Much of this site on a Fur family transcriptional regulator is polar, with arginines, asparagines and serines surrounding a tyrosine and a few aliphatic side chains. A binder has to cover the nonpolar surface while replacing the hydrogen bonds that buried polar groups would otherwise make with water.

Target: MPAAIEQATKVLKENNFKITKQRRAMIEFLVGTATHKFVEVTSIDDFMRKTFPNMSHNTIYRNISEFANLGIVERQVQGDRASVKFQCDFQHEHHHHFICSNCGKVIELKDCPLSPEITSQLAGCEVTGHLFQIYGLCPQCVNLMNN

Starting antibody Fv: VH: EVQLQQSGPELVQPGASVKISCKTSGYSSKLDDIHWVKQSHGKSLEWIGGIWTGIDLVSYKQSFKDKATLTVDKSSSTAYMELNSLTSEDSAVYYCATGEFGYWGQGTLVTVSA VL: DILLTQSPAILSVSPGERVSFSCRASQSVSDNLHWFQQRINGSPRLLIEYASTLASGIPSRFSGSGSGTDFTLTINSVESEDIADYYCQQDFDFPITFGSGTKLEIK

The predicted pose of the binder on its target:
Amino acid sequence: MPAAIEQATKVLKENNFKITKQRRAMIEFLVGTATHKFVEVTSIDDFMRKTFPNMSHNTIYRNISEFANLGIVERQVQGDRASVKFQCDFQHEHHHHFICSNCGKVIELKDCPLSPEITSQLAGCEVTGHLFQIYGLCPQCVNLMNN
Amino acid sequence: EVQLQQSGPELVQPGASVKISCKTSGYSSKLDDIHWVKQSHGKSLEWIGGIWTGIDLVSYKQSFKDKATLTVDKSSSTAYMELNSLTSEDSAVYYCATGEFGYWGQGTLVTVSA
Amino acid sequence: DILLTQSPAILSVSPGERVSFSCRASQSVSDNLHWFQQRINGSPRLLIEYASTLASGIPSRFSGSGSGTDFTLTINSVESEDIADYYCQQDFDFPITFGSGTKLEIK
């Protein structure tokens, strides 16, 4: 927990962002609630507005968007709903997920799905990233539906 | 030095759609929030909606949810607004803005013929 | 939606005079009230952000004050280039809203 907060703070400092009370509180909330699942942006907004009643919605959304651009959080959009998950390991690129469609629980997949067969189709391309996500119901949500 | 260049004026028929572009240049970091604003002749400014590009979140004023569609092409640093089912009430100048409204496009006049 | 009421609708002043523009919010917006200038045929231009902070490149004759619901934009010595419409804007809550504007005229 403290190491994750300090690593996110380091990323902000390295990109010339000030470590305000507001940014620190947002990081702490994300580390506490979004390390193992995607959390809706509206939930982060609700927390920040309760903690800092004078903070505008526009500023909150902009800060979340900045965290995503810096890799502090991973983004997911499903329909009109945006969610983020805290990046718990800034040094690894194995963000391949199973995502529960009901509760948002995330199971990390350690193996990269990119194969030579797939990457050979991109000859001459500069690949800057990829997204691999499996959607379904986690065991808890499957059990809830089976009673 | 941020510059926003919008596409040129549009003269369109009622019922048609129009897509306005807003290309950003001259800055190294921020298409974080792009906002669109309507100004009808002789009237005040009306926020249509915004897009936060880092999280691909779009928020609309309720009255524009079925009228406007906001998108971004990050590879070309270009934001778009599509207006559908145009009526004479949609005739206006439309602005894009970024940097917490610190930078504005030149405006795009949309005229819906009678 | 937070209503921003600007008064008066028109201000007519002589060059060199001090002028003040009023903006009243229907509920508290803290200091998330911003002021814009729009000259004829021009785009809006940010003057004051967060109630009282002068935006980059804006002449020091412009100033802003207030918090909560009552806000004031002041030009302490009006120049001919200040002929424009002036709008307040809040981004404290969605939807973002603008005031109806005050037109500054030179006598």

All structures and binding effects described here were predicted, and none was measured. Numbering is sequential along each chain; binder residues are marked VH or VL, and unmarked residues belong to the target.

At the start, CDR-L3 lay along the target from R49 to Y61, across the loop between two helices. CDR-H2 covered the helical face around Y61 and S65, while VH E100 and VH D56 formed salt bridges with R62 and R75, respectively.

## Round 1: VL D93N

VL D93N, in CDR-L3, outperformed the starting design in silico and became the running best. A salt bridge to R49 gave way to a hydrogen bond with the same arginine. The neutral amide may have kept a useful polar contact while costing less to remove from water than the carboxylate.

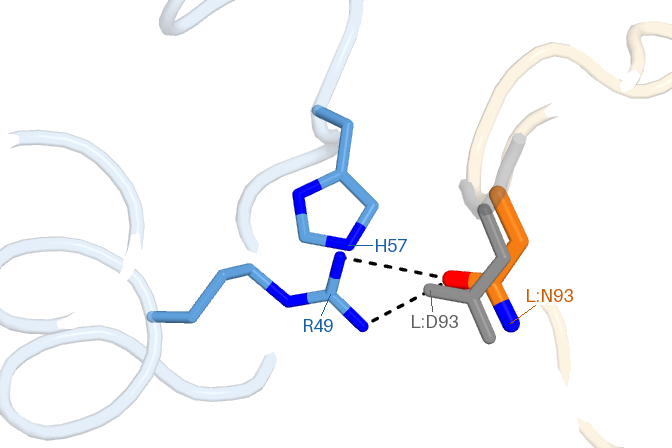
VL D93N beside R49 and H57, with the old side chain gray, the new one orange and target residues blue. In every panel, a dashed line is a polar contact in that particular model; only those that persist from model to model count as bonds in the text.

## Round 2: VL F92Y

Adding the neighbouring mutation VL F92Y gave a design that outperformed the running best in silico and was carried forward. The ring still rested against R49, N54, M55 and S56, and the backbone hydrogen bonds with R49 and H57 persisted. New hydrogen bonds to R49 and the P53 backbone suggest that the added hydroxyl was responsible.

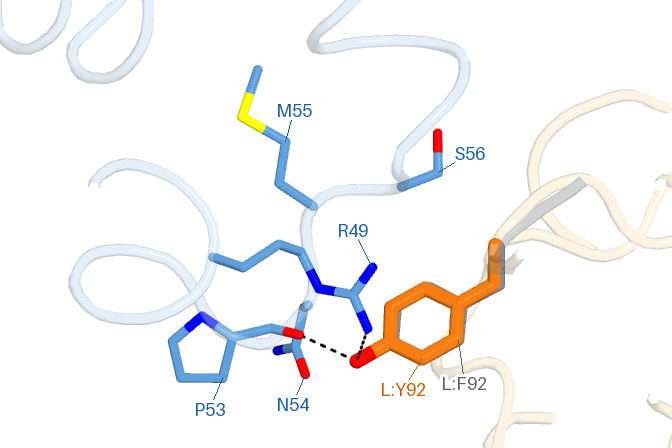
VL F92Y with R49 and the loop from P53 to S56.

## Round 3: VH T53I

In CDR-H2, VH T53I left predicted performance about level and was not kept. Both side chains only grazed S65. A hydrogen bond appeared between VH D32 and S65, without evident benefit.

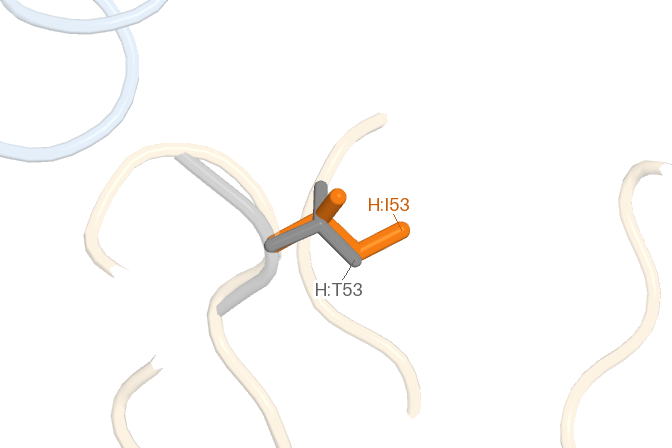
VH T53I, with no target residue near enough to be drawn.

## Round 4: VL F94N

VL F94N underperformed the running best in silico. This CDR-L3 phenylalanine had lain against H57, N58 and Y61, whereas asparagine scarcely reached H57 and Y61. VL Y92 also lost its backbone hydrogen bond to R49. Contacts gained in VH apparently could not make up for the missing ring.

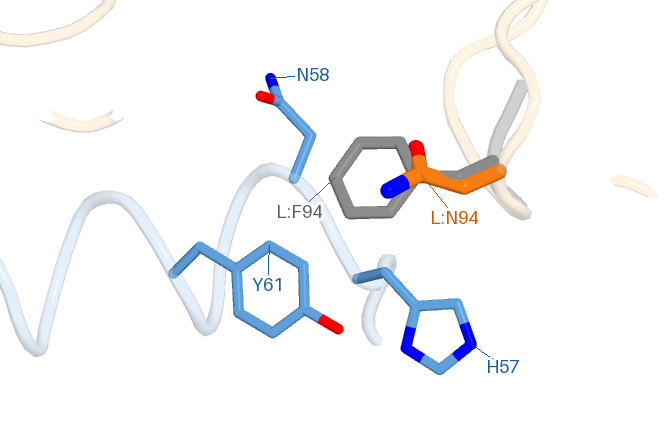
VL F94N next to H57, N58 and Y61.

## Round 5: VL N93S

With VL N93S, the design underperformed in silico by a wide margin. Asparagine had hydrogen-bonded to R49 and leaned on H57. Serine may be too short to do the same, but no reliable pose emerged to support that reading.

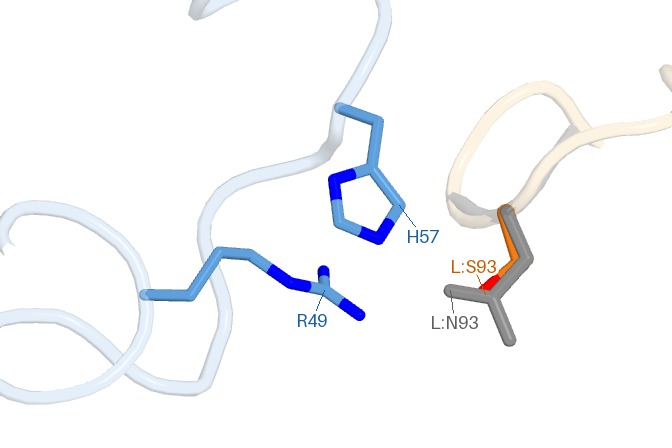
VL N93S shown with R49 and H57.

## Round 6: VL N93L

VL N93L also heavily underperformed the running best in silico. Leucine kept the contact with H57 but could not hydrogen-bond to R49, and VL Y92 lost its hydrogen bonds to that arginine too. Although others formed elsewhere, the result suggests that similar bulk could not replace the polar network around R49.

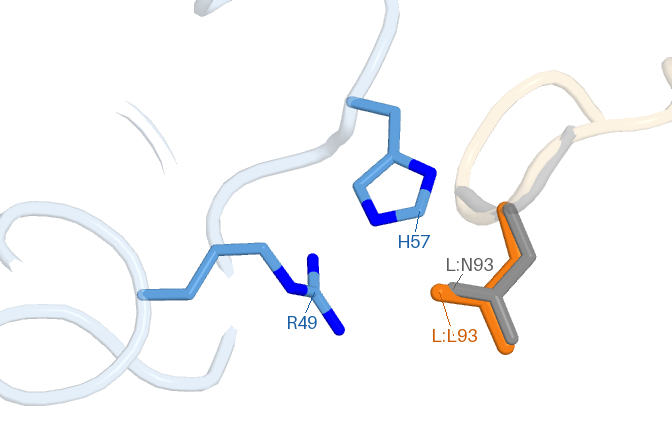
VL N93L near R49 and H57.

## Round 7: VL I96Y

Further along CDR-L3, VL I96Y underperformed severely in silico. Isoleucine had made only marginal contact with N58, and the variant could not be placed on the target with confidence. A larger ring may have crowded the interface, though the contacts do not establish a cause.

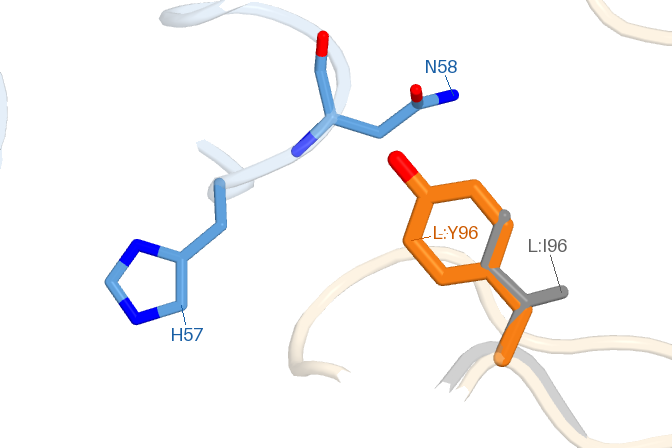
VL I96Y laid onto the earlier design's pose, with H57 and N58.

## Round 8: VL S30I

The CDR-L1 mutation VL S30I underperformed the running best in silico. Isoleucine still touched N54 but lacked serine's hydrogen bond to it, which suggests that this loop residue prefers a polar partner. Despite gains elsewhere, VL Y92 also lost its backbone bond to R49, and VL N93 its contact with H57.

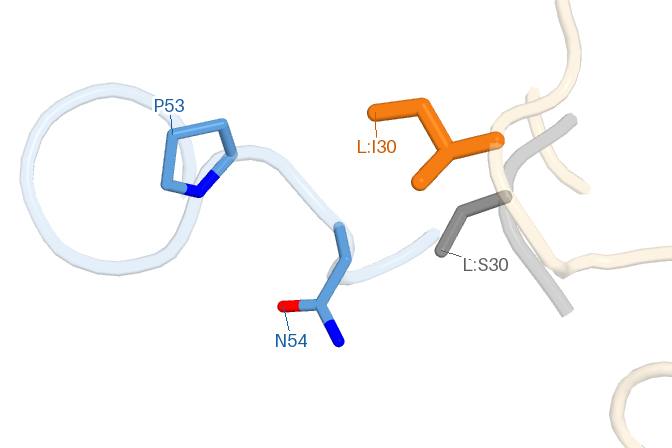
VL S30I beside P53 and N54.

## Round 9: VL Y92L

VL Y92L underperformed in silico, so tyrosine stayed. Leucine retained contact with R49 and N54, including the backbone bond to R49, but gave up M55, S56, the hydroxyl's hydrogen bonds and the backbone pairing with H57. VL D91 also lost hold of N58. The broad aromatic ring probably helped seat this whole stretch of CDR-L3.

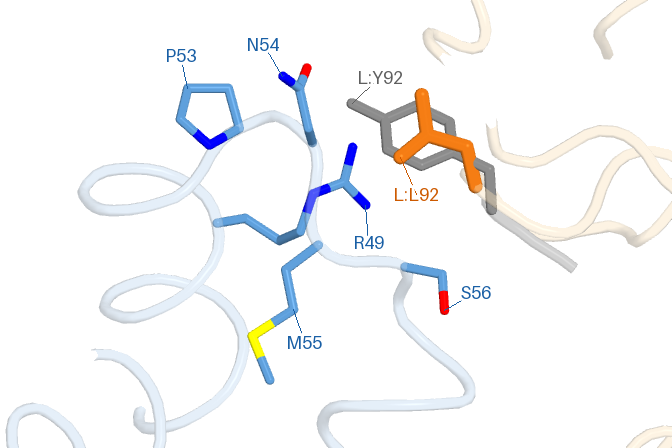
VL Y92L with R49, P53, N54, M55 and S56.

## Round 10: VH T53P

VH T53P roughly matched the running best in silico and was set aside. Proline, like threonine, only brushed S65, and it added a glancing contact with R75. Together with the isoleucine result, this suggests that the side chain here contributed little.

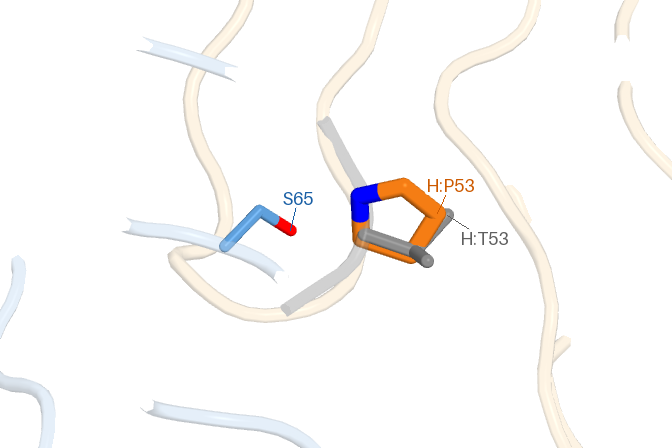
VH T53P near S65.

## Round 11: VH D33E

The CDR-H1 mutation VH D33E made no appreciable difference in silico and was not retained. Aspartate had hardly reached R62, while the longer glutamate lay against it and formed a salt bridge. Since VH E100 already paired with R62, another acid may have had little to add.

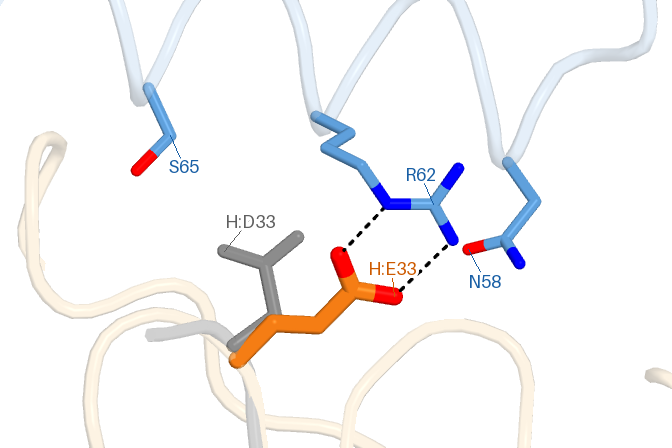
VH D33E among N58, R62 and S65.

## Round 12: VL N93M

VL N93M underperformed the running best in silico by a large margin. The variant had no dependable pose, so the fate of the R49 and H57 contacts was unclear. Taken with aspartate, serine and leucine, the result points to a preference for asparagine's combination of reach and neutral polarity.

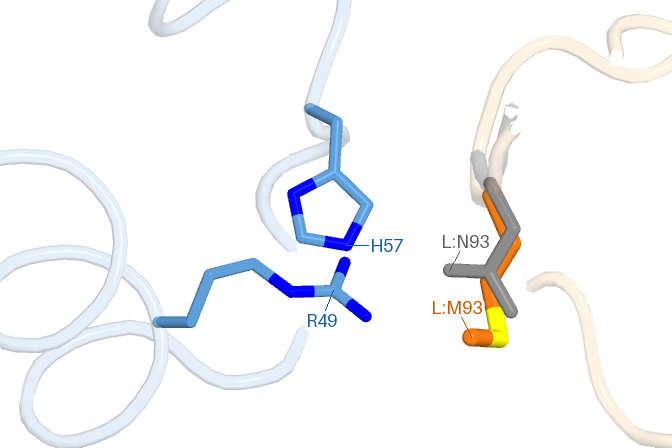
VL N93M alongside R49 and H57.

## Round 13: VH W52Y

VH W52Y, in CDR-H2, greatly outperformed the running best in silico and replaced it, with both VL mutations retained. Tryptophan had rested on Y61 and S65; tyrosine lay against Y61 and R62 and hydrogen-bonded to N58. VH H35 and the VH G99 backbone also gained hydrogen bonds to N58, as did VH D33 to S65. The smaller ring may have let the surrounding loops settle more closely onto the helix.

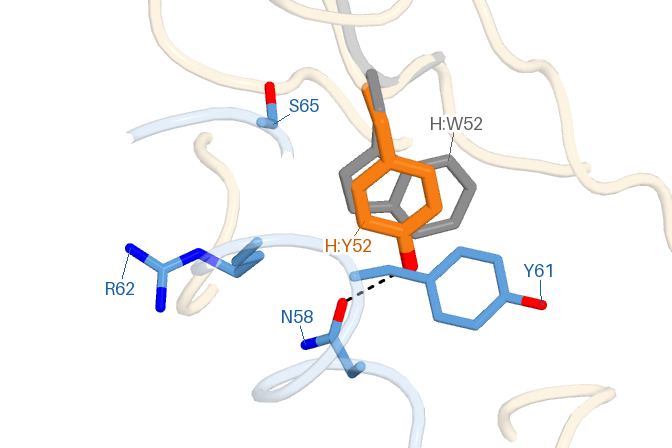
VH W52Y facing N58, Y61, R62 and S65.

## Round 14: VH Y52Q

Against this new running best, VH Y52Q underperformed in silico. Glutamine touched Y61 and S65 but lost the N58 hydrogen bond and the R62 contact, and VH I55 came away from S65. A flexible polar chain seemed a poor substitute for a hydroxyl held on a rigid ring.

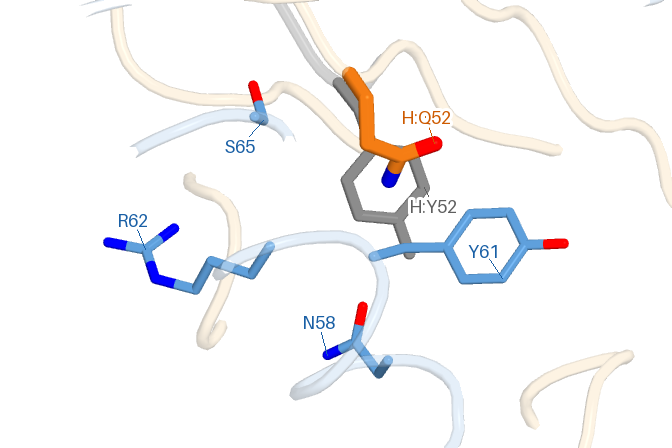
VH Y52Q with N58, Y61, R62 and S65.

## Round 15: VH Y52K

VH Y52K underperformed sharply in silico. Like tyrosine, lysine hydrogen-bonded to N58 and lay against Y61 and R62, so the contacts alone do not explain the drop. Partly burying a positive charge beside R62 is a plausible cost.

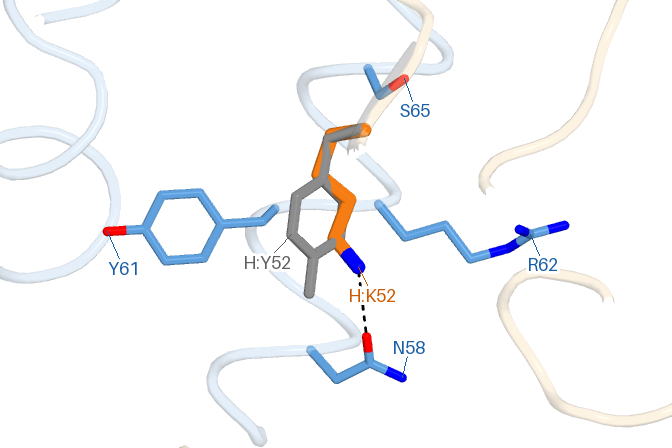
VH Y52K beside N58, Y61, R62 and S65.

## Round 16: VL F94K

Back in CDR-L3, VL F94K underperformed the running best in silico. Phenylalanine's close fit to H57, N58 and Y61 dwindled to slight contact with H57 and Y61, and VH I55 lost its packing against S65. As with asparagine, the likely problem was the loss of a flat nonpolar face.

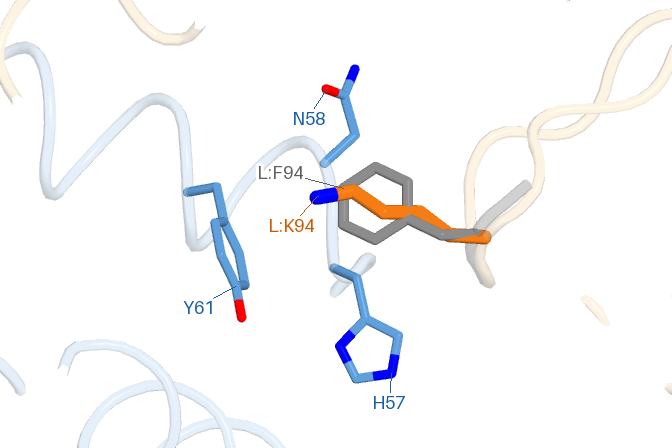
VL F94K near H57, N58 and Y61.

## Round 17: VH Y52L

The VH Y52L variant underperformed in silico and was dropped. Leucine met Y61 and S65 but offered no hydrogen bond to N58 and no longer lay against R62. VH H35 lost its bond to N58 as well, and VH I55 its contact with S65. Nonpolar bulk alone appeared insufficient here.

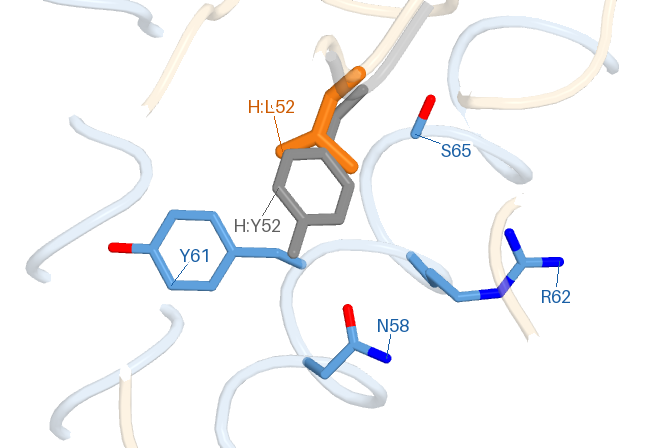
VH Y52L shown with N58, Y61, R62 and S65.

## The resulting design

The best design overall came from round 13 and combined VH W52Y with VL F92Y/D93N. It far outperformed the starting design in silico, and its interface was predicted with confidence.

Final Fv: VH: EVQLQQSGPELVQPGASVKISCKTSGYSSKLDDIHWVKQSHGKSLEWIGGIYTGIDLVSYKQSFKDKATLTVDKSSSTAYMELNSLTSEDSAVYYCATGEFGYWGQGTLVTVSA VL: DILLTQSPAILSVSPGERVSFSCRASQSVSDNLHWFQQRINGSPRLLIEYASTLASGIPSRFSGSGSGTDFTLTINSVESEDIADYYCQQDYNFPITFGSGTKLEIK

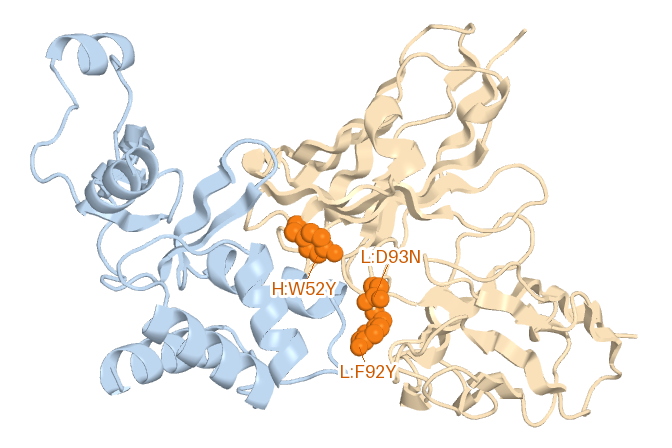
The whole final complex, with the target pale blue, the binder pale orange and the side chains that differ from the start as orange spheres.

## What the target asks of a binder

The predictions favored aromatic rings that also supplied hydrogen bonds where partners lay within reach. Tyrosine at VH 52 covered Y61 and R62 while bonding to N58, which VH H35, VH G99 and VL D91 also engaged. Tyrosine at VL 92 spanned R49 and the P53 to S56 loop. Beside it, the preferred residues were asparagine at VL 93 for R49 and phenylalanine at VL 94 for H57, N58 and Y61, while serine at VL 30 suited N54. The nonpolar contacts of VH I55 and VH L57 and the salt bridges of VH D56 and VH E100 persisted, but were never tested by mutation.

The predictions disfavored removing the rings at VH 52, VL 92 or VL 94, and above all placing lysine at VH 52. They also argued against serine or hydrophobic side chains at VL 93, isoleucine at VL 30 and tyrosine at VL 96. Neither the mutations at VH 53 nor an extra salt bridge to R62 from VH 33 brought a predicted gain.